The target is a semialdehyde dehydrogenase NAD-binding domain-containing protein from saccharomyceta, possibly a single domain of it: MNPKVFITGVTGFIGGDILYCIAHAHPDWEVSCLVRSPDKGAQVQQAYPQVRLVHGTTDDADLLETEASAADIVFHSAASDEHVPSAQAIVRGLSRRRRFAADGGGPGYYIHTSGAFALATETLATGKYGERFDKQYDDWEHVDELISLPDEAPHRRVDKVVLAADPARVRTAIVAPAVIYGQGRGPVKTKSAPLFEAFLRHRRVVTVGKGDNIWHNIHVQDLSQLYLRLGEAAASGGGNATWNDQGYYLAENGFYVNREMLALAARILYAKGLVASPTVEAVTPEESESILPWLKVMIGVDSRGIALRGRKLLGWQPTMPSFEDELEKSLVIDARDLGLL

The starting design is a minibinder of 93 residues: SKEEKEELIKKLKKLKKQTKALIELLEEYVDDDNIDDDEAETYKEMIKFLKKMIKMVEELIEAVENGDDDDDDVEDLKRKVIYRIAALVWDLF

Modelled complex:
Amino acid sequence: MNPKVFITGVTGFIGGDILYCIAHAHPDWEVSCLVRSPDKGAQVQQAYPQVRLVHGTTDDADLLETEASAADIVFHSAASDEHVPSAQAIVRGLSRRRRFAADGGGPGYYIHTSGAFALATETLATGKYGERFDKQYDDWEHVDELISLPDEAPHRRVDKVVLAADPARVRTAIVAPAVIYGQGRGPVKTKSAPLFEAFLRHRRVVTVGKGDNIWHNIHVQDLSQLYLRLGEAAASGGGNATWNDQGYYLAENGFYVNREMLALAARILYAKGLVASPTVEAVTPEESESILPWLKVMIGVDSRGIALRGRKLLGWQPTMPSFEDELEKSLVIDARDLGLL
Amino acid sequence: SKEEKEELIKKLKKLKKQTKALIELLEEYVDDDNIDDDEAETYKEMIKFLKKMIKMVEELIEAVENGDDDDDDVEDLKRKVIYRIAALVWDLF
């Protein structure tokens, strides 16, 4: 029998591309989608007539538990990184799906979206924005560090709920994407870009401090392929994937040093007449607040994580253009959205 | 010491100010005539959360002013507030 799949976040950037991958690769899977906006739900239904819409929000815990109890596989991306009650409801629902021993049903599968911002703990603890730290994580030999991050680390409160699931009843995978770029194939084609909007409005590109900090990045379409492969593994009784305390998947295909990425952005924007200088101006964390509230967090944290597990176990191989190759296209889209081109 | 207390209060007031500025930015996004309904609801939820964080910071300021709490405990709670706000900010990026 084909799996019953429940997906949250299908009208958003990540979840929309997940649905695209699943519906195109497995049009015979029974997919139900949580949607809160009737208009966006209609768009989803029009694109995928076979999908069942579930109208509600992540605050509807009884609804989420009920839908998860009817599913074989749950993809949770709607506000999933910082919303404890929805993760709890999904774990409860999957724990109760089918009588495990009586009817031969296997465990339920929960594929949870977290984020690599969890790895920014050195910057946050020290307040040293724009600096590079020695610490680098990986999801293979050192996966134990990822599943035991300090309780206050970003996303950790929800990650703990997911990791606490009973593996006999619920097999969990946490996907922690790096900085996501590119165009998606759902209703939301690009992520909101308050950073570049701020630079365009001020006609300046700035770094916070030295800009020595590193981010990894991942194209949204490469990211959704990892989810697809995890879903396929789940549909085949776990497949080659690992789950629960070995089920942490970073997603990245490259990195940039922030000052270098911003220098490239400044040159592109200046050449188009959109900023006043082709150079990047270094500002203090305090000075950066006049450009965008909390800018020091948006561009000044160091987040270093190497994605090995998906590559080694699932044959996941990113194929989309690099962040650098896509940067001009992304900046042009942002400028046009603001009416500046 | 008195000097350490004053510096801690200064840091807490700065955190409050920066968080209020973030709320104001999100309120502008919500008020945009072209905003998508799902985005508007997401920003409203973020604003609600940030207002809770501001109340926690106000309580910390009062605790320090009154001498009610250990400075190390206040620093720990301040750090936890910063981490929770930062996680929300990252969702905007």

The site has three parts. A target loop carrying P293 and W294 meets the binder's first and third helices. A largely hydrophobic surface, including target F117, V179, W215, V297 and M298, receives the end of the third helix. Basic target residues R36 and K40 face acidic side chains in and just before the second helix.

The structures and binding effects described here are computed guesses, presumably sensible ones, and none is measured. Each trial makes substitutions in the binder and is compared with the parent sequence, the best design up to that point.

## Trial 1: D38N

D38N, in the second helix, reduces predicted binding. Aspartate makes a salt bridge and a backbone hydrogen bond with target R36, whereas asparagine only grazes the area. Binder T42 also loses its hydrogen bond to R36. The two side chains are similar in size, so the missing negative charge is the likely cause.

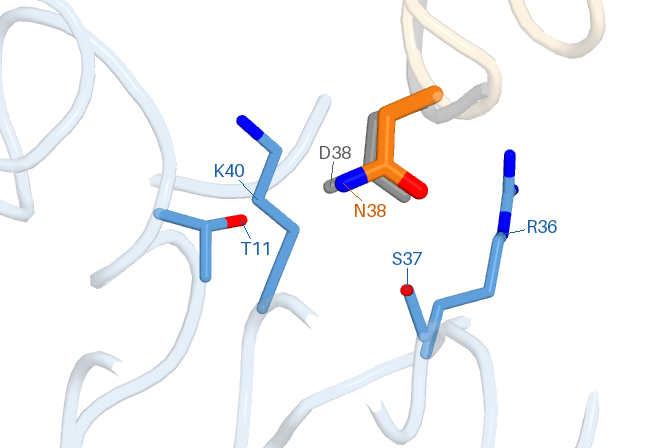
D38N beside target R36, S37 and K40, with the old side chain gray, the new one orange and target residues blue. Here and below, any dashes link polar atoms that lie close in one sampled model; the text follows the consensus of the predictions, so the two can differ.

## Trial 2: R79N

With R79N, in the third helix, predicted binding is unchanged. Arginine forms a salt bridge with target E152, and asparagine makes no lasting contact. That bridge seems to contribute little, as is common when water competes for both charges. The parent sequence stays.

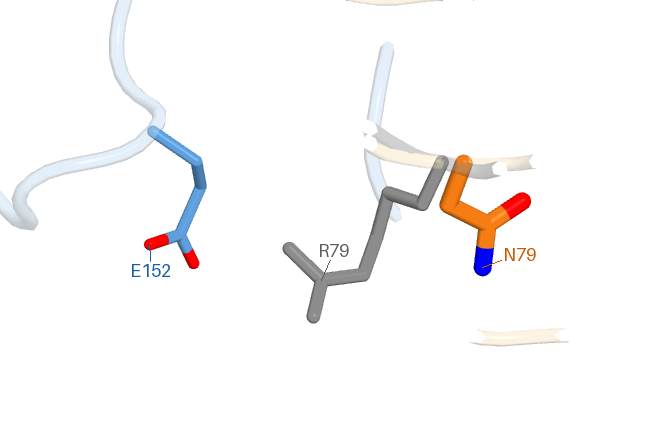
R79N and target E152.

## Trial 3: I82M/Y83R/A86Y

I82M/Y83R/A86Y, all in the third helix, gives a large predicted loss. Methionine gives up the contact of I82 with target W294. Y83 lies against target L124, E152 and A153; arginine keeps only E152 of these and hydrogen bonds to the backbone at D151 and E152. Tyrosine at 86 adds target L124 and W294 to the alanine's partners, F117 and V297. Its bulk may disturb the wider fit, since binder K14 and D38 lose salt bridges, but no single substitution can be blamed.

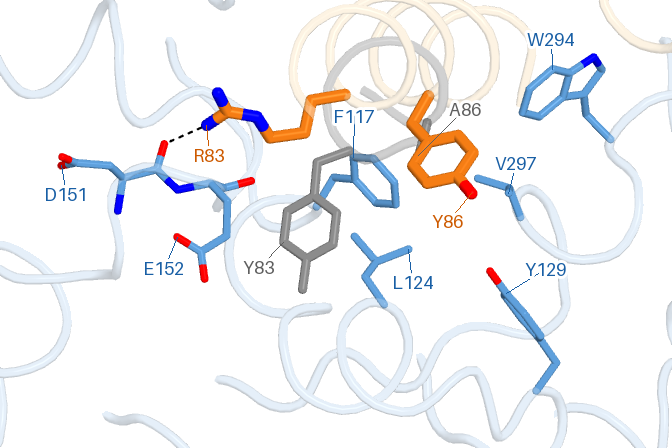
Y83R and A86Y among target F117, L124, D151, E152, W294 and V297.

## Trial 4: L22M

Predicted binding is reduced by L22M, in the first helix. Leucine rests on both target P293 and W294, while methionine reaches only W294. New contacts elsewhere, including a salt bridge from binder R84 to target E82, do not compensate. Both side chains are hydrophobic, which suggests that shape matters here.

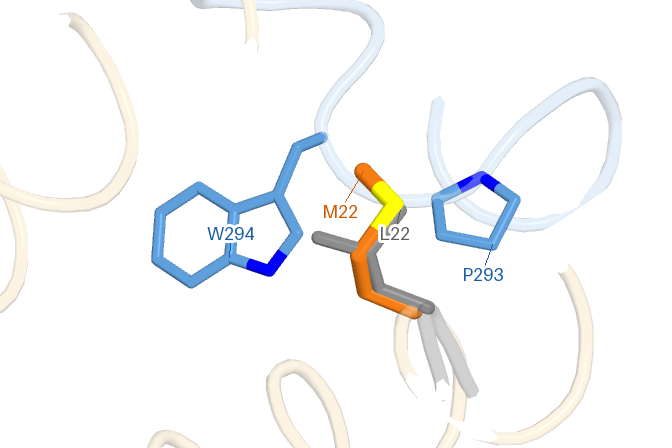
L22M at target P293 and W294.

## Trial 5: I82T

I82T leaves predicted binding where it was. Threonine is smaller and more polar than isoleucine, but it is also branched at the beta carbon and still touches target W294. Binder Y29 gains contacts with target P194 and E197, while binder T42 and A86 lose theirs. The position appears to have some latitude, and the parent sequence is retained.

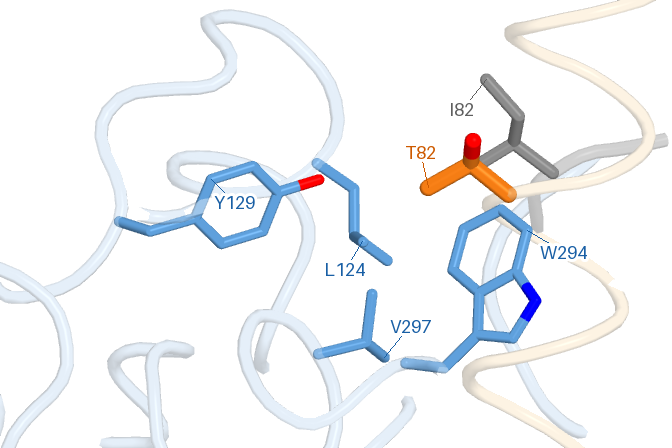
I82T near target L124, Y129, W294 and V297.

## Trial 6: I85L

I85L, in the third helix, sharply reduces predicted binding. Both isomers contact target W294, so the local contacts do not explain the result. Binder Q18 does lose its hydrogen bond to the W294 backbone. Moving the side chain's branch point may alter how the first and third helices sit around that loop.

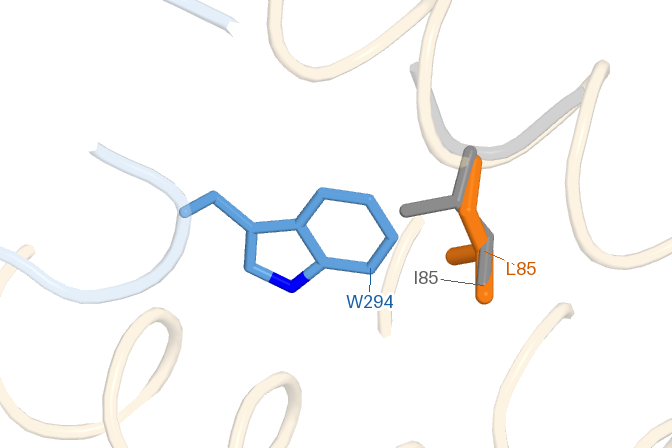
I85L against target W294.

## Trial 7: D36E

D36E, in the loop before the second helix, makes no appreciable difference to predicted binding. Either acid forms a salt bridge with target K40. A loop and a flexible lysine can probably absorb the extra methylene group. The parent sequence keeps aspartate.

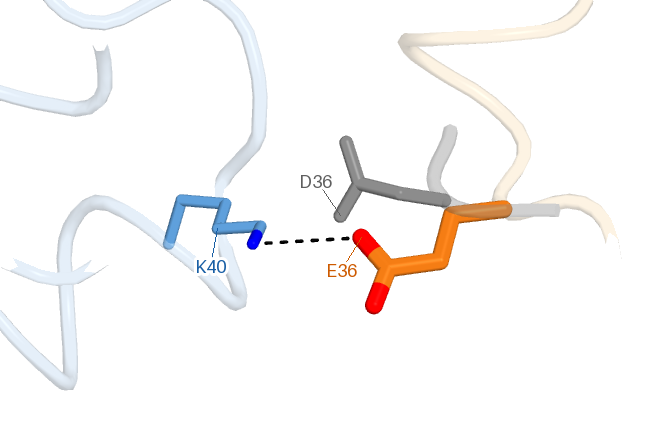
D36E and target K40.

## Trial 8: L22A/L92M/F93I

A large predicted loss follows L22A/L92M/F93I, which alters the first helix and the binder's C-terminal end. Alanine hardly reaches target P293 and W294, and binder L15 also loses W294. Methionine at 92 settles against target P194 and M298, making closer contact than leucine does. Isoleucine at 93 keeps target W215 and adds F117 and M298, but lacks the phenylalanine's contact with L195 and backbone hydrogen bond to K191. Weaker packing around W294 is a plausible cause, though the three effects cannot be separated.

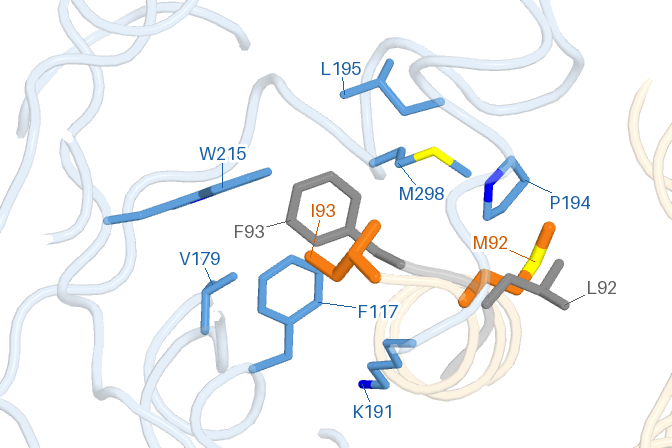
F93I and L92M among target F117, K191, P194, L195, W215 and M298.

## Trial 9: L15V/A21P/L22A

L15V/A21P/L22A, all in the first helix, greatly reduces predicted binding. Positions 15 and 22 both lose target W294 as their side chains shrink, although alanine at 22 still meets P293. Proline at 21 only brushes P293, on which the original alanine rests. Proline also lacks the amide hydrogen needed for helical hydrogen bonding. The binder shifts on the target, and any of the three substitutions could contribute.

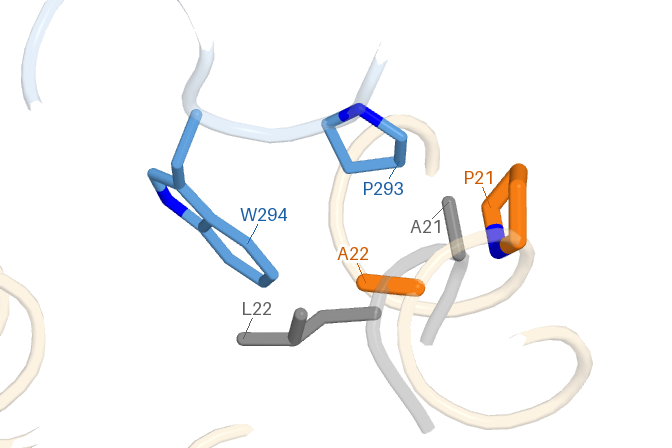
L22A and A21P at target P293 and W294.

## Trial 10: A21E/L22I/E39Q

For A21E/L22I/E39Q, predicted binding is strongly reduced. The local contacts change little: glutamate at 21 still touches target P293, isoleucine at 22 keeps P293 and W294, and position 39, in the second helix, remains at the fringe near target S192. Yet the binder moves, L25 leaves target P293, and Q18 loses its hydrogen bond to the target backbone. Altered side-chain shapes may reseat the first helix, but the responsible substitution is not isolated.

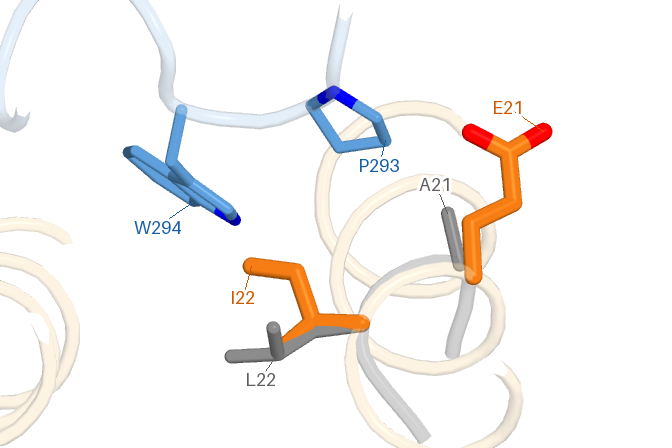
L22I and A21E at target P293 and W294.

## Trial 11: D38E

Predicted binding holds steady with D38E. Glutamate trades the aspartate's bonds to target R36 for a salt bridge with K40, while lying against R36 and S37. Together with D38N, this suggests that negative charge matters more here than length or the choice of basic partner. The parent sequence is not replaced.

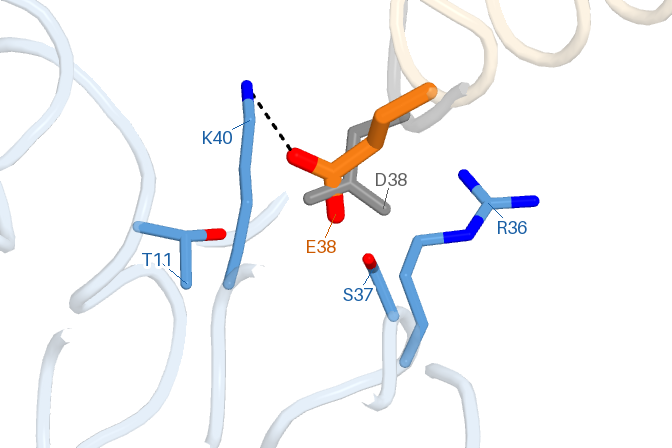
D38E beside target T11, R36, S37 and K40.

## Trial 12: Q18E

Q18E, in the first helix, improves predicted binding. Glutamate preserves the glutamine's contact with target E289 and its hydrogen bond to the W294 backbone, and adds a salt bridge with target K296. That attraction apparently outweighs the repulsion from E289 nearby. The substitution adds charge with almost no change in shape, and this variant becomes the parent sequence.

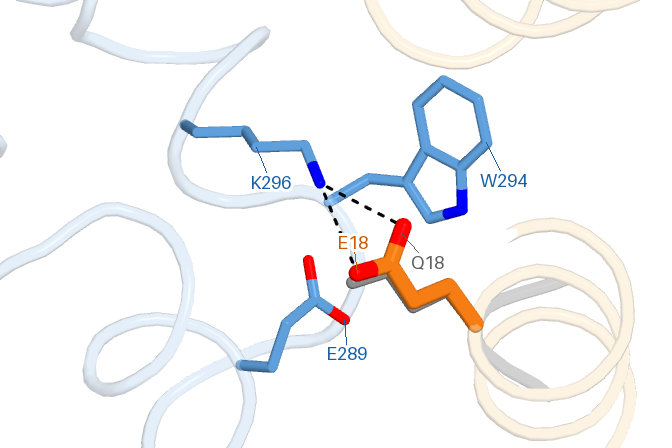
Q18E among target E289, W294 and K296.

## Trial 13: A86G

A86G is neutral for predicted binding. Without the alanine's methyl group, this third-helix position only skims target F117 and V297, while binder Y83 picks up target P154. The methyl group seems dispensable, but the substitution is not adopted on its own.

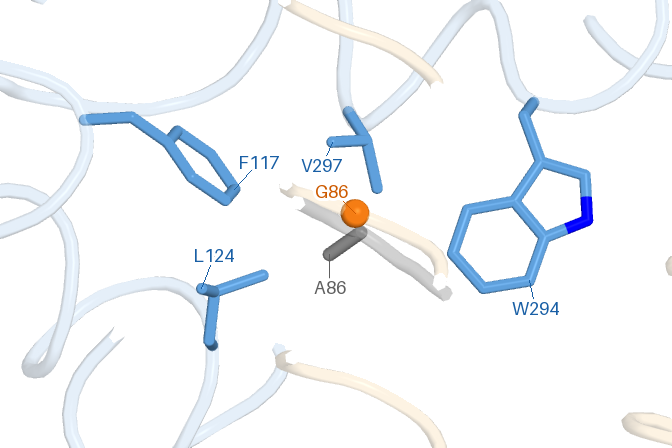
A86G near target F117, L124, W294 and V297.

## Trial 14: L22V

L22V brings a large predicted loss. Like methionine, valine keeps target W294 but loses P293. Farther away, binder D38 loses its bonds to target R36. Valine is probably too short to span both loop residues, and its beta branching is less suited to a helix.

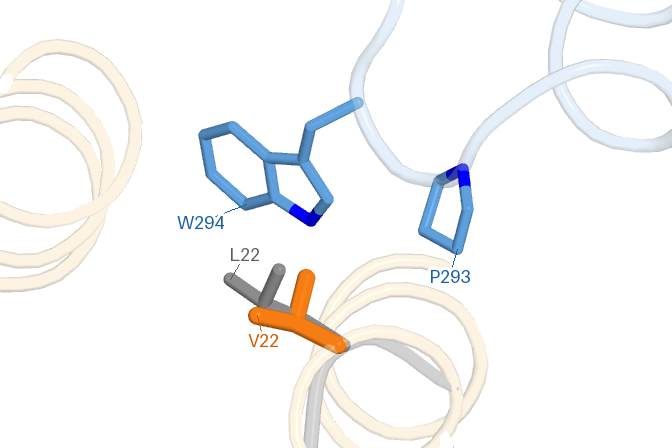
L22V at target P293 and W294.

## Trial 15: T42D/R79L/A86G

T42D/R79L/A86G produces a predicted gain. In the second helix, aspartate turns the threonine's hydrogen bond with target R36 into a salt bridge, while binder E45 loses its own bridge to that arginine. Leucine at 79 exchanges the salt bridge with target E152 for nonpolar contact with A125, and binder K80 now lies against E152. Glycine at 86 again makes only glancing contact.

Since A86G alone is neutral, T42D and R79L are the likelier sources of the gain, but neither is tested separately. All three enter the parent sequence, joining Q18E.

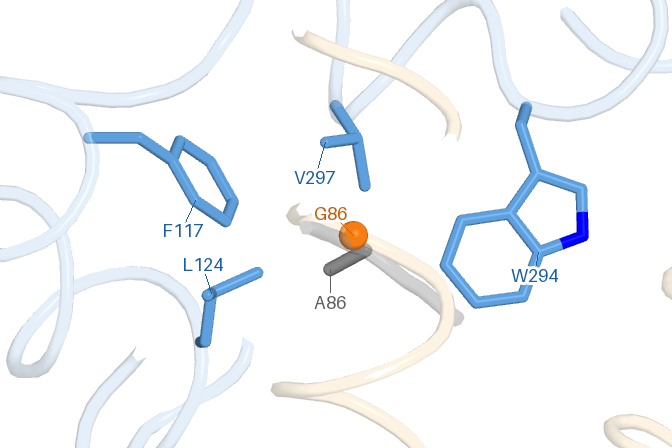
A86G, one of this trial's substitutions, near target F117, L124, W294 and V297.

## Trial 16: D71L/W90M/F93L

With D71L/W90M/F93L, predicted binding is essentially unchanged. Position 71, in the third helix, has no stable target contact with either residue. Methionine at 90 keeps target F117 and gains V297, but loses the tryptophan's reach to V179, W215 and V301. F93, which in this parent sequence rests on target P194 and M298, becomes a loosely touching leucine. Binder I82 regains target W294. This surface may accept smaller hydrophobic residues, or the effects may cancel. None of the three is carried forward.

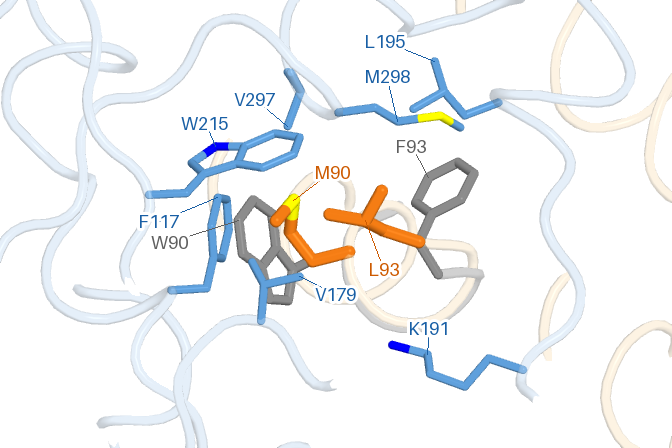
W90M and F93L among target F117, V179, L195, W215, V297 and M298.

## Trial 17: L22K

L22K causes a large predicted loss. The variant has no reliably predicted placement on the target, so its contacts cannot be described. Lysine would bring a charge to where leucine covers the nonpolar rings of target P293 and W294, and burying it there is probably costly.

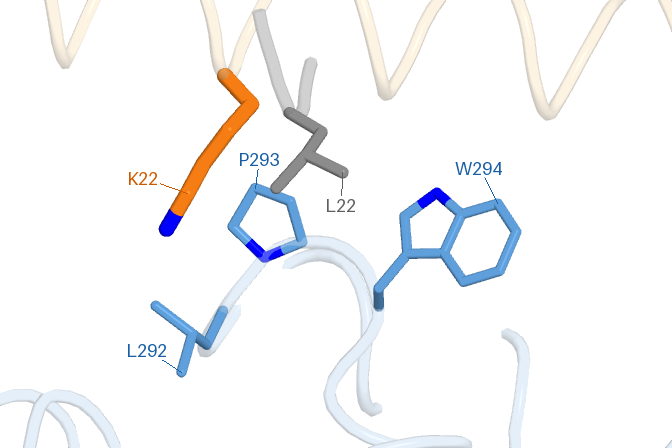
L22K at target L292, P293 and W294, with the variant overlaid on the parent sequence's pose.

## What the target wants

The best design comes from trial 15 and carries Q18E/T42D/R79L/A86G. Its interface is modelled with confidence, and its predicted binding is improved over the start.

Its sequence is: SKEEKEELIKKLKKLKKETKALIELLEEYVDDDNIDDDEAEDYKEMIKFLKKMIKMVEELIEAVENGDDDDDDVEDLKLKVIYRIGALVWDLF

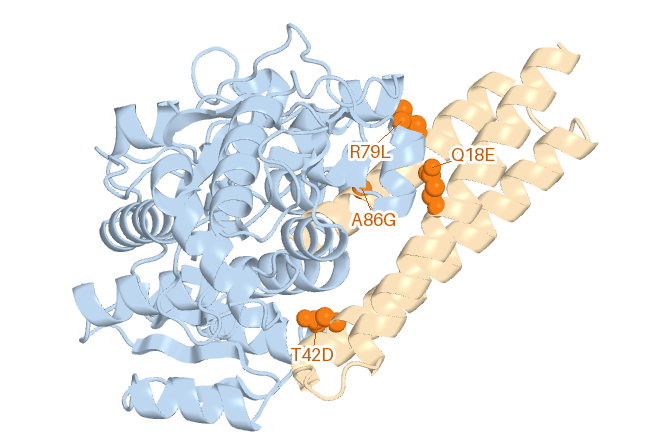
The final complex, with the target pale blue, the binder pale orange and side chains that differ from the start as orange spheres.

The predictions favor a closely fitted hydrophobic surface around target P293 and W294, supplied by binder L15, A21, L22, L25, I85 and V89. Leucine is preferred at 22 and isoleucine at 85, where even similar side chains bring predicted losses.

They also favor acids facing the target's basic residues: glutamate at binder position 18 for target K296, and aspartate or glutamate at 36 and 38 for target R36 and K40. Aspartate at 42 and leucine at 79 are supported only as part of a combination.

Along the third helix, binder Y83 covers target L124 and E152 to P154, and W90 and F93 meet the hydrophobic surface around target F117, W215 and M298. Smaller nonpolar residues at 90 and 93 are tolerated in one combination, and single substitutions allow threonine at 82 and glycine at 86.

The predictions argue against removing the charge at binder position 38, placing a charged or differently shaped residue at 22, or swapping isomers at 85. Proline at 21 and bulk at 86 also warrant caution, though each appears only alongside other substitutions.